Mutating a nanobody against a KTSC domain-containing protein

The target is a KTSC domain-containing protein from an unclassified Carnobacterium.

Target sequence: MASKINEIKGYFDLDEEQMETLSLVYAHHMDILHNPPEYTMDNITEIKVNSKQNFVSITFTNGKIFHYTADGSWY

Starting nanobody, numbered sequentially along the chain: QVQLVESGGGLVQAGGSLRLSCAASGYTSSILKMGWFRQAPGKEREGVAAMDTKYDFILYADSVKGRFTISRDKGKNTVYLQMDSLKPEDTATYYCAARVRVSRDSREIHWGQGTQVTVSS

This is the structural model for those sequences.
């Protein structure tokens, strides 16, 4: 792809395992934090996969990045 | 095996609204995600909005947040894009897209033929 990747394309390209990791772990993470407004879906600017380290990353408008792993953790 | 048909495009004044529809047919149980992409003349196709069929994840491009809403029917065969507060820069051909499981190890993206949206100032 020659164009700038946006969060829609990054999300659309996730496979089923990556989609499950992102969706379930993000939901649990936000629940633990009591749904802070700065990390809502509307504040997502990038979604990427790191195949070598097996995580899915979300970047937010405030610059924060979280890495989500299939075992249910984030960092 | 999955066919996507877009409708609802047209000419509208800036500040106006349009509602796009994308009807899916064929092996629709194989659809994992649906979304909308757009392409303006001389530009590359870009993602606008997407949602999945299982996890309630919904995403919008930054340029349309607060103005566009993606939704779907309960039956999961039709997805909509409600476009409000339209601007001339929203002028583009809008394509419905579906990420589809073809086999155990194969996925494809299926595209509709596109519907034109033109926003005049």
């Amino acid at each position: 792809m020659a164009s700038k990747i946006n969060e829609i394309k990054g999300y659309f390209d996730l496979d089923e395992e990556q989609m499950e990791t992102l969706s379930l772990v993000y939901a649990h993470h936000m629940d633990i934090l009591h749904n802070p407004p700065e990390y809502t879906m509307d504040n997502i600017t990038e979604i990427k996969v790191n195949s070598k380290q097996n995580f899915v990353s979300i970047t937010f408008t405030n610059g924060k990045i979280f890495h989500y792993t299939a075992d249910g953790s984030w960092y | 095996q999955v066919q996507l048909v877009e409708s609802g495009g047209g000419l509208v004044q800036a500040g106006g609204s349009l509602r796009l529809s994308c009807a899916a047919s064929g092996y629709t149980s194989s659809i994992l995600k649906m979304g909308w992409f757009r392409q303006a003349p001389g530009k590359e196709r870009e993602g606008v909005a997407a949602m999945d069929t299982k996890y309630d994840f919904i995403l919008y491009a930054d340029s349309v947040k607060g103005r566009f809403t993606i939704s779907r029917d309960k039956g999961k065969n039709t997805v909509y894009l409600q476009m409000d507060s339209l601007k001339p820069e929203d002028t583009a051909t809008y394509y419905c897209a579906a990420r589809v499981r073809v086999s155990r190890d194969s996925r494809e993206i299926h595209w509709g033929q596109g519907t034109q949206v033109t926003v005049s100032s």

All structures here, and all verdicts on whether binding rises, falls or holds, are computed rather than measured.

The binder's L59, in CDR2, rests against the target's Y11, I44 and I47. How does L59I affect the bound state?

Prediction: Its stability is about the same. Isoleucine keeps those contacts and adds the target's E7 and I8, apparently an even trade between hydrophobic side chains of equal size. The starting design remains the reference, the best so far, on which each mutant is built.

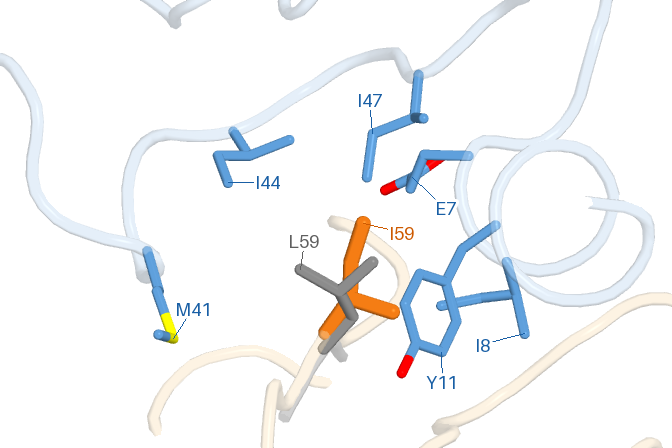
L59I near the target's Y11, I44 and I47, with the old side chain gray, the new one orange and target residues blue. Each close-up shows one of several predicted models, with close polar atoms joined by dashes; the text follows the consensus of the predictions, so the two can differ.

The binder's F57, also in CDR2, lies against the target's Y11, L22, S23, Y26, M41 and I44. Does F57W hurt binding?

Prediction: No, it helps, and this mutant becomes the reference. Tryptophan keeps those neighbours, reaches the target's M19 and hydrogen-bonds to S23. The larger ring probably fills this mostly hydrophobic patch better, while offering an NH that phenylalanine lacks.

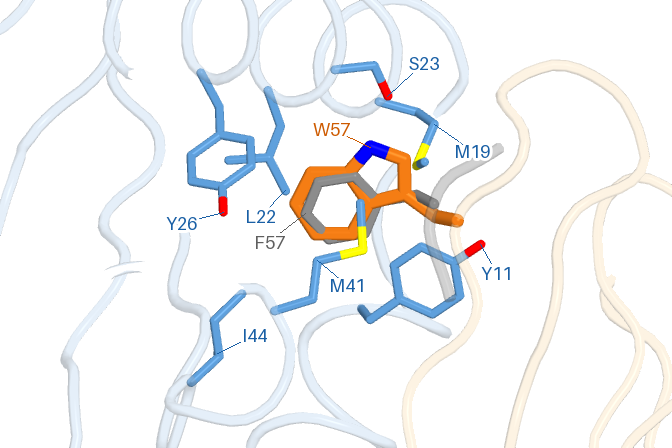
F57W among the target's Y11, M19, S23 and Y26.

In CDR3, the binder's R99 touches the target's F12 and D13 and hydrogen-bonds to the backbone of F12, D13 and L14. Would R99N weaken the binder's hold?

Prediction: No, likely no real effect. Asparagine retains the packing and backbone bond with F12, suggesting that a short hydrogen-bond donor is enough. The reference keeps arginine.

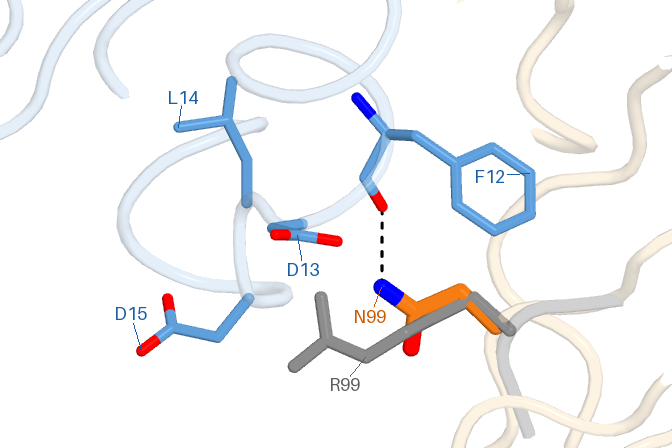
R99N beside the target's F12, D13 and L14.

The binder's D105, in CDR3, has no lasting contact with the target. What happens to binding with D105S?

Prediction: It probably stays level. Serine finds no steady partner either, and the mutation is not kept.

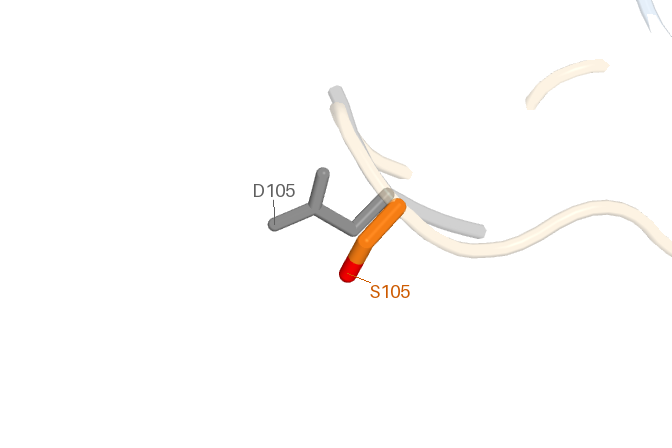
D105S, with no target residue close enough to draw.

The binder's Y55 (CDR2) touches the target's M19, E20 and S23, while L59 touches E7 and Y11, and A97 (CDR3) touches F12. What does Y55F/L59F/A97E do to the bound state?

Prediction: It is strongly destabilised, and no reliable pose emerges. A charge pressed against the target's F12 ring is a plausible cause, but the three mutations cannot be judged separately.

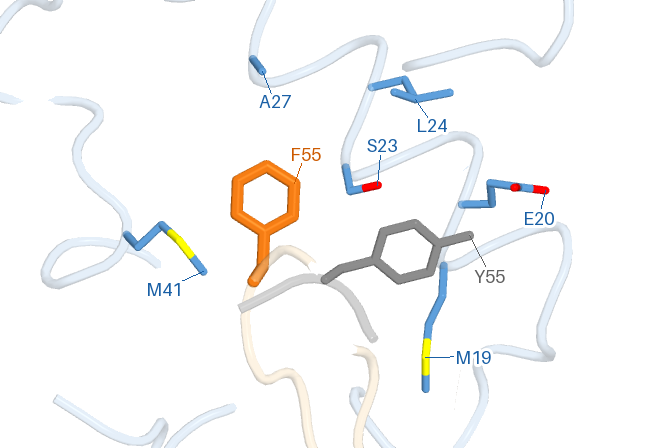
Y55F near the target's M19, E20 and S23.

The binder's A50, in CDR2, sits against the target's Y11 and F12. Is A50Y harmful to binding?

Prediction: Yes, very. Tyrosine touches both rings and the target's I8 too, but it probably crowds a space suited to a methyl group. Extra contact need not mean a better fit.

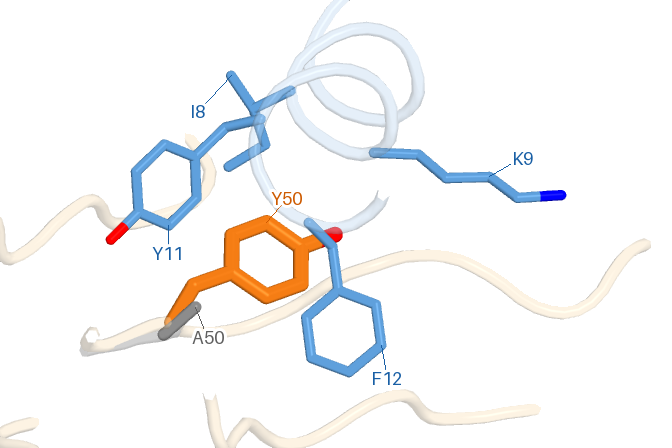
A50Y beside the target's I8, Y11 and F12.

Besides the CDR2 contacts of Y55 and L59, the binder has a CDR3 salt bridge from R107 to the target's E16, and I109 leans on the target's F12. Would Y55K/L59G/R107E/I109Y impair how it sticks?

Prediction: Yes, severely, leaving no trustworthy pose. Lost CDR2 packing, a carboxylate facing the target's E16 and added bulk beside F12 could each contribute.

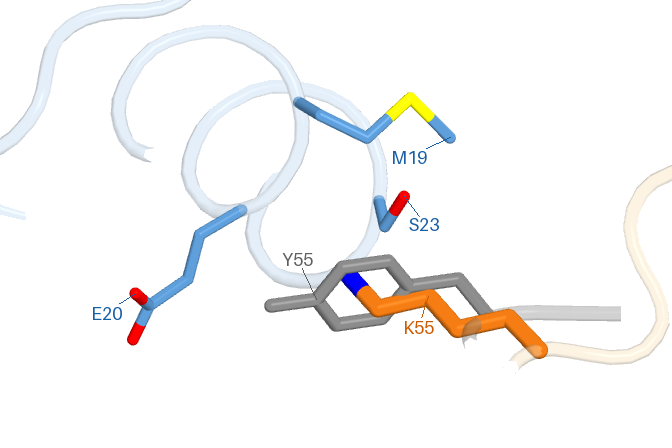
Y55K laid onto the reference pose, near the target's M19, E20 and S23.

The binder's G35, in CDR1, only grazes the target's F12, and R99 bonds to the backbone there. V102 and R104, in CDR3, have no steady partners. How does binding respond to G35A/R99N/V102I/R104G?

Prediction: It probably improves, and all four carry into the new reference. A35 now packs against the target's F12, and N99 bonds to the backbone of F12 and L14, while I102 and G104 make no lasting contact. The added methyl may fill a small gap, an appealing explanation since R99N alone was neutral, but no mutant isolates it.

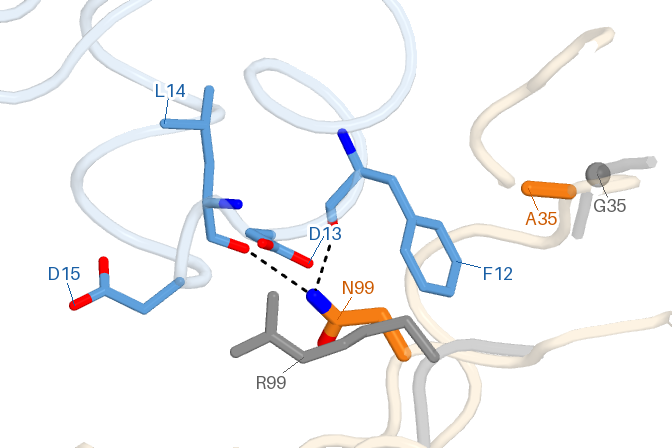
R99N and G35A around the target's F12, D13 and L14.

In this reference, the binder's L59 contacts the target's Y11 and M41. What is the impact of L59V on the bound state?

Prediction: It is greatly destabilised. Valine touches the target's I8 and Y11 but not M41, and neighbouring contacts rearrange. Since isoleucine was tolerated earlier, the likely problem is that valine is one carbon smaller and underfills the site.

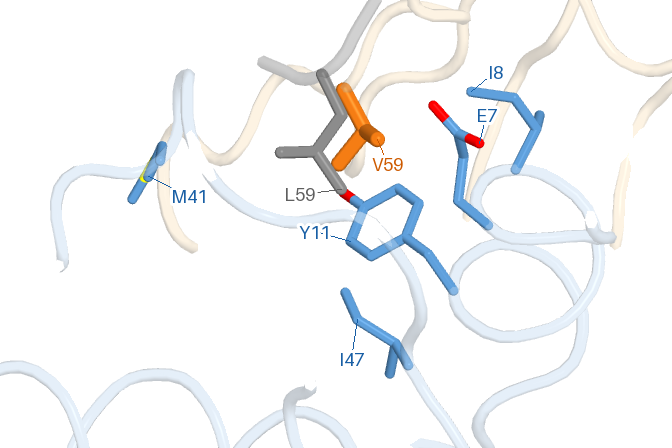
L59V near the target's I8, Y11 and M41.

The binder's L32, in CDR1, lies on the target's E16 and M19. L59 meets Y11 and M41, and N99 bonds to the backbone of F12 and L14. Does L32G/L59R/N99V damage binding?

Prediction: Yes, badly, with no dependable pose. The mutant removes a hydrophobic side chain, puts a charge in a greasy patch and gives up a hydrogen-bond donor, any of which might be responsible.

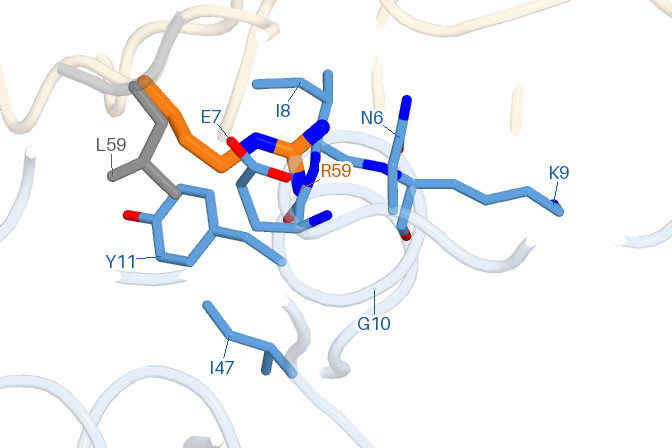
L59R laid onto the reference pose, near the target's E7, Y11 and I47.

The binder's D105 now brushes the target's D15. Would D105S hurt in this setting?

Prediction: No, it should help, and the mutant becomes the reference. Serine only skims the target's D15 and E17, so the benefit may come from removing a negative charge near acidic residues. The same mutation was neutral when this position lay clear of the target.

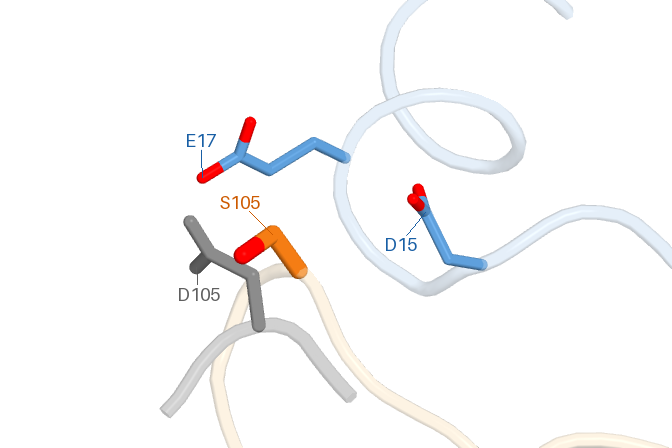
D105S near the target's D15 and E17.

The binder's L59 touches the target's E7, Y11 and M41, G104 grazes D15 through E17, and R107 rests on D15 while bonding to the D13 backbone. What becomes of binding with L59V/G104A/R107L?

Prediction: It probably deteriorates sharply. V59 again misses the target's M41, A104 has no steady contact, and L107 stays on D15 without the hydrogen bond. L59V was very costly alone and may suffice to explain this.

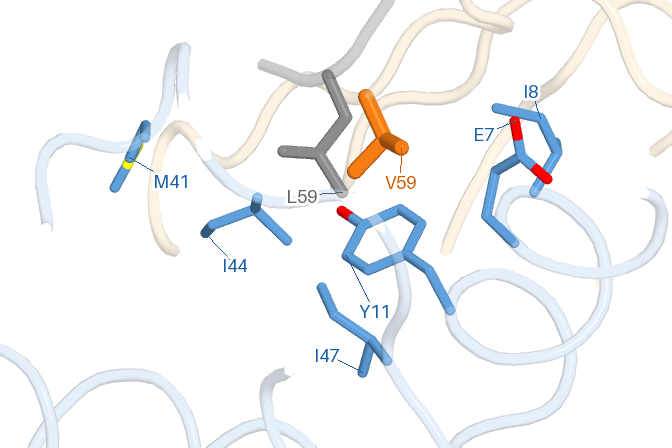
L59V among the target's I8, Y11 and M41.

The binder's N99 packs against the target's F12 and bonds to the backbone of F12 and L14. How does N99E change the bound state?

Prediction: It is much less stable. Glutamate keeps the packing but loses the bonds. Arginine and asparagine can donate hydrogens to backbone carbonyls, whereas a carboxylate cannot, and the target's nearby D13 may repel it.

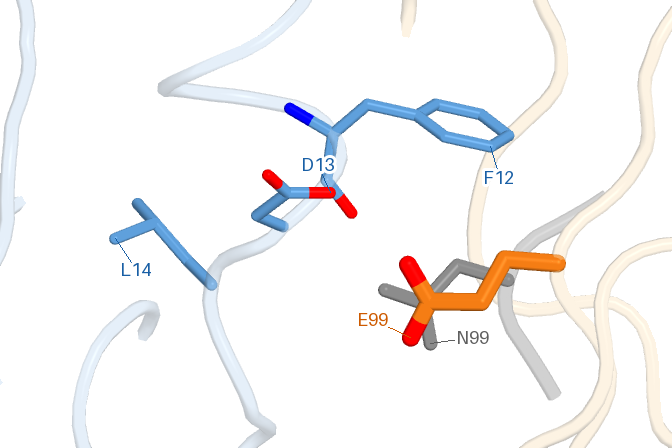
N99E beside the target's F12, D13 and L14.

The binder's K33, in CDR1, lies against the target's Y11, F12 and M19 and bonds to the L14 backbone. L32 covers E16 and M19, A98 (CDR3) grazes F12, and N99 holds the backbone nearby. Does L32G/K33R/A98T/N99D cost any binding?

Prediction: Yes, a great deal. R33 adds a bond to the target's Y11 backbone, but G32 and T98 have no steady contact and D99 loses its hydrogen bonds. That echoes N99E, though the blame cannot be assigned to one mutation.

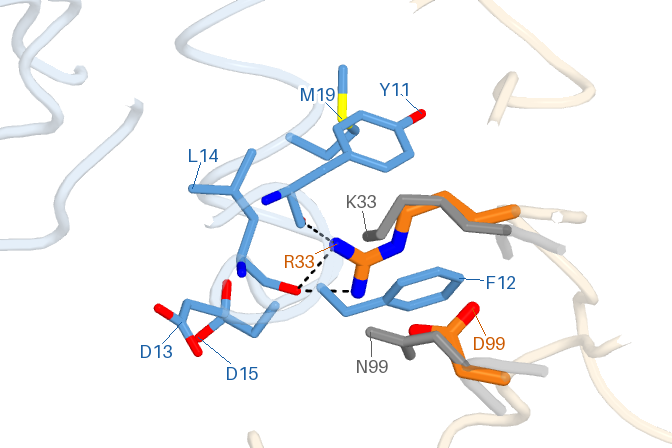
K33R and N99D near the target's Y11, F12 and L14.

The binder's L32 spans the target's E16 and M19. Would L32K loosen the complex?

Prediction: Yes, considerably. Lysine forms a salt bridge with the target's E16 but gives up leucine's packing. An exposed ion pair, competing with water, seems a poor substitute for covering M19.

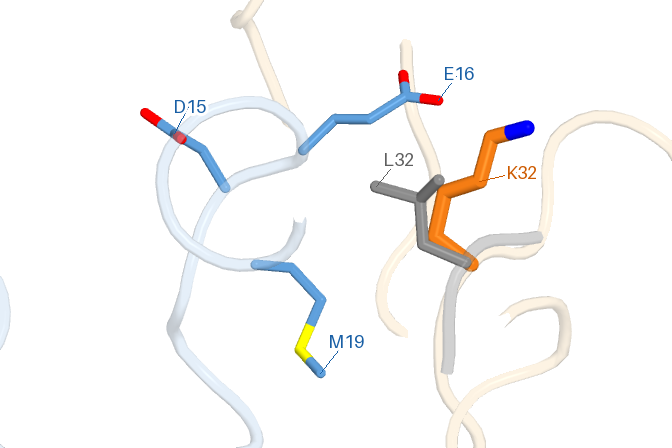
L32K near the target's E16 and M19.

The binder's K33 combines packing on the target's Y11, F12 and M19 with a bond to the L14 backbone. What happens to binding with K33Y?

Prediction: It probably falls steeply. The pose shifts, and tyrosine packs and bonds only with the target's F12, while the binder's L32 and A35 lose their contacts with M19 and F12. A rigid ring apparently cannot follow the path of a slender, flexible lysine.

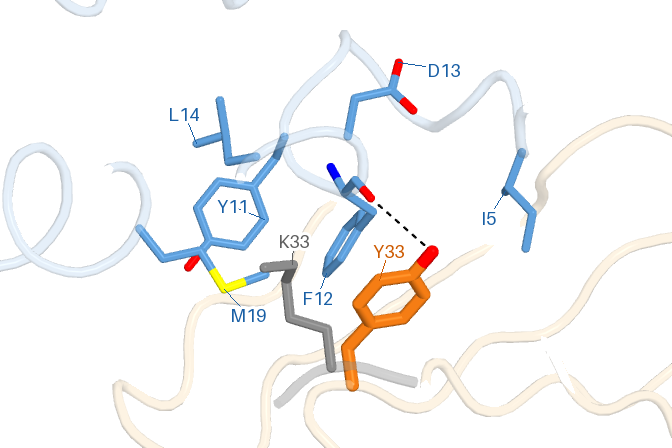
K33Y near the target's Y11, F12, L14 and M19.

In CDR3, the binder's R101 forms a salt bridge with the target's E16, while G104 and S105 only skim the stretch from D15 to E17. How does R101K/G104R/S105R affect the bound state?

Prediction: It is stabilised, making this the reference. K101 keeps the bridge and packs on the target's E16. R104 bridges to E16 and E20 and makes backbone-to-backbone bonds with E16 and E17, and R105 pairs with E17. Positive charge plausibly suits this acidic helix, though the credit is shared. The starting design also had R104, without steady contact, so the surrounding loop seems to matter.

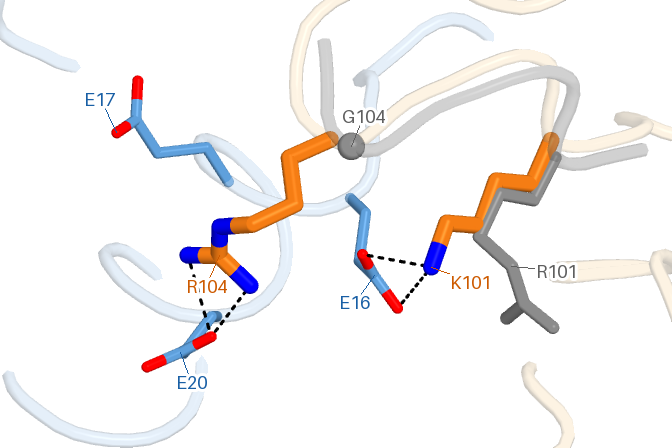
G104R and R101K facing the target's E16, E17 and E20.

The binder's L32 touches the target's E16 and M19, Y55 lies along M19, E20, S23 and L24, N99 bonds to the F12 and L14 backbone, and S106 (CDR3) brushes D15. Does L32I/Y55N/N99T/S106F hurt binding?

Prediction: Yes, heavily, and no convincing pose is found. Losing the aromatic ring at binder position 55 or the amide at 99 could matter, but neither effect is isolated.

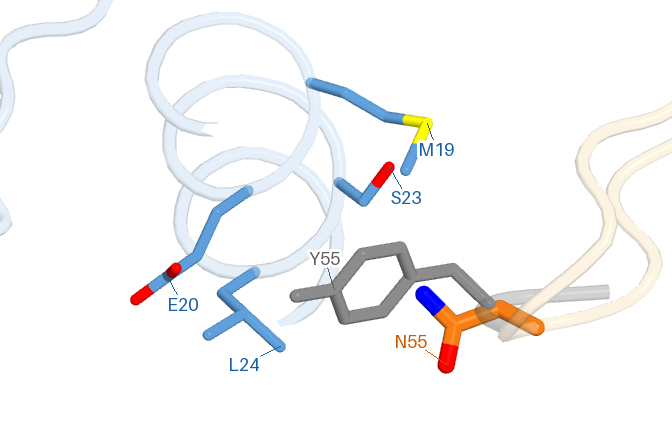
Y55N laid onto the reference pose, near the target's M19, E20, S23 and L24.

The binder's R105 packs against the target's E17 and forms a salt bridge with it. Would R105Y weaken the attachment?

Prediction: No, likely little difference. Tyrosine keeps the packing without the bridge, suggesting that this particular charge is dispensable. The reference keeps arginine.

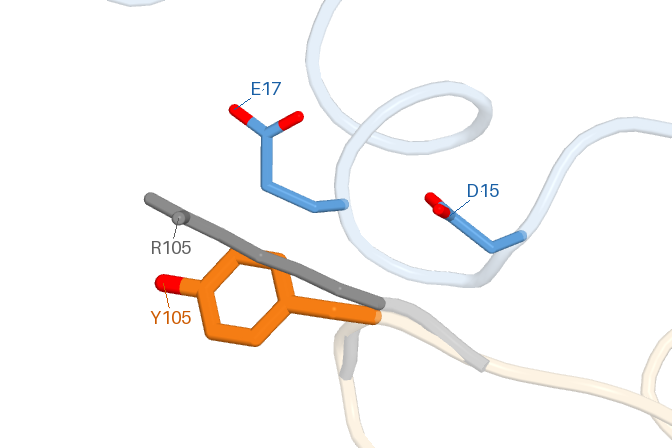
R105Y beside the target's D15 and E17.

The best design overall carries G35A/F57W/R99N/R101K/V102I/D105R, with position 104 back at arginine. It is predicted to bind far better than the start, with a confidently modelled interface.

Final sequence: QVQLVESGGGLVQAGGSLRLSCAASGYTSSILKMAWFRQAPGKEREGVAAMDTKYDWILYADSVKGRFTISRDKGKNTVYLQMDSLKPEDTATYYCAANVKISRRSREIHWGQGTQVTVSS

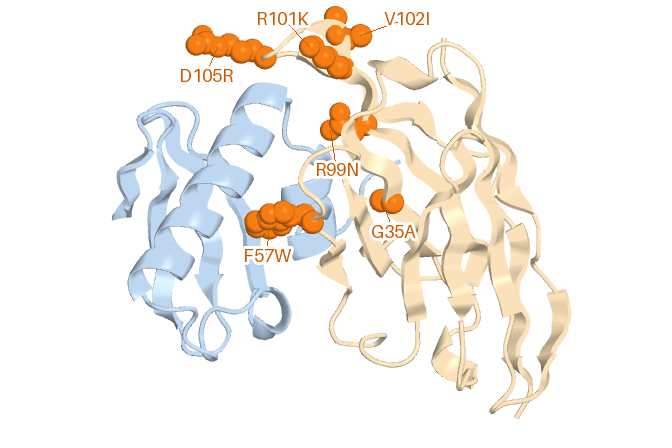
The final complex, with the target pale blue, the binder pale orange and side chains that differ from the start as orange spheres.

The predictions favor a close fit around the target's Y11 and F12. The binder supplies small side chains at 35, 50 and 97, hydrophobic support from F37 and I109, and a flexible lysine at 33. Position 99 does best with a hydrogen-bond donor, asparagine or arginine, for the target's backbone around F12 and L14.

Over the target's hydrophobic surface from M19 to I44, they favor tryptophan at binder position 57, leucine at 32 and a leucine-sized residue at 59. Tyrosine stays at 55, though it was never replaced alone. Toward the target's acidic E16, E17 and E20, they favor a positively charged CDR3, with lysine at 101, arginine at 104 and either arginine or tyrosine at 105.

The predictions argue against tyrosine at binder positions 33 and 50, shrinking 59 to valine, acidic residues at 99 or close to the target's D15, and trading the packing of L32 for a salt bridge.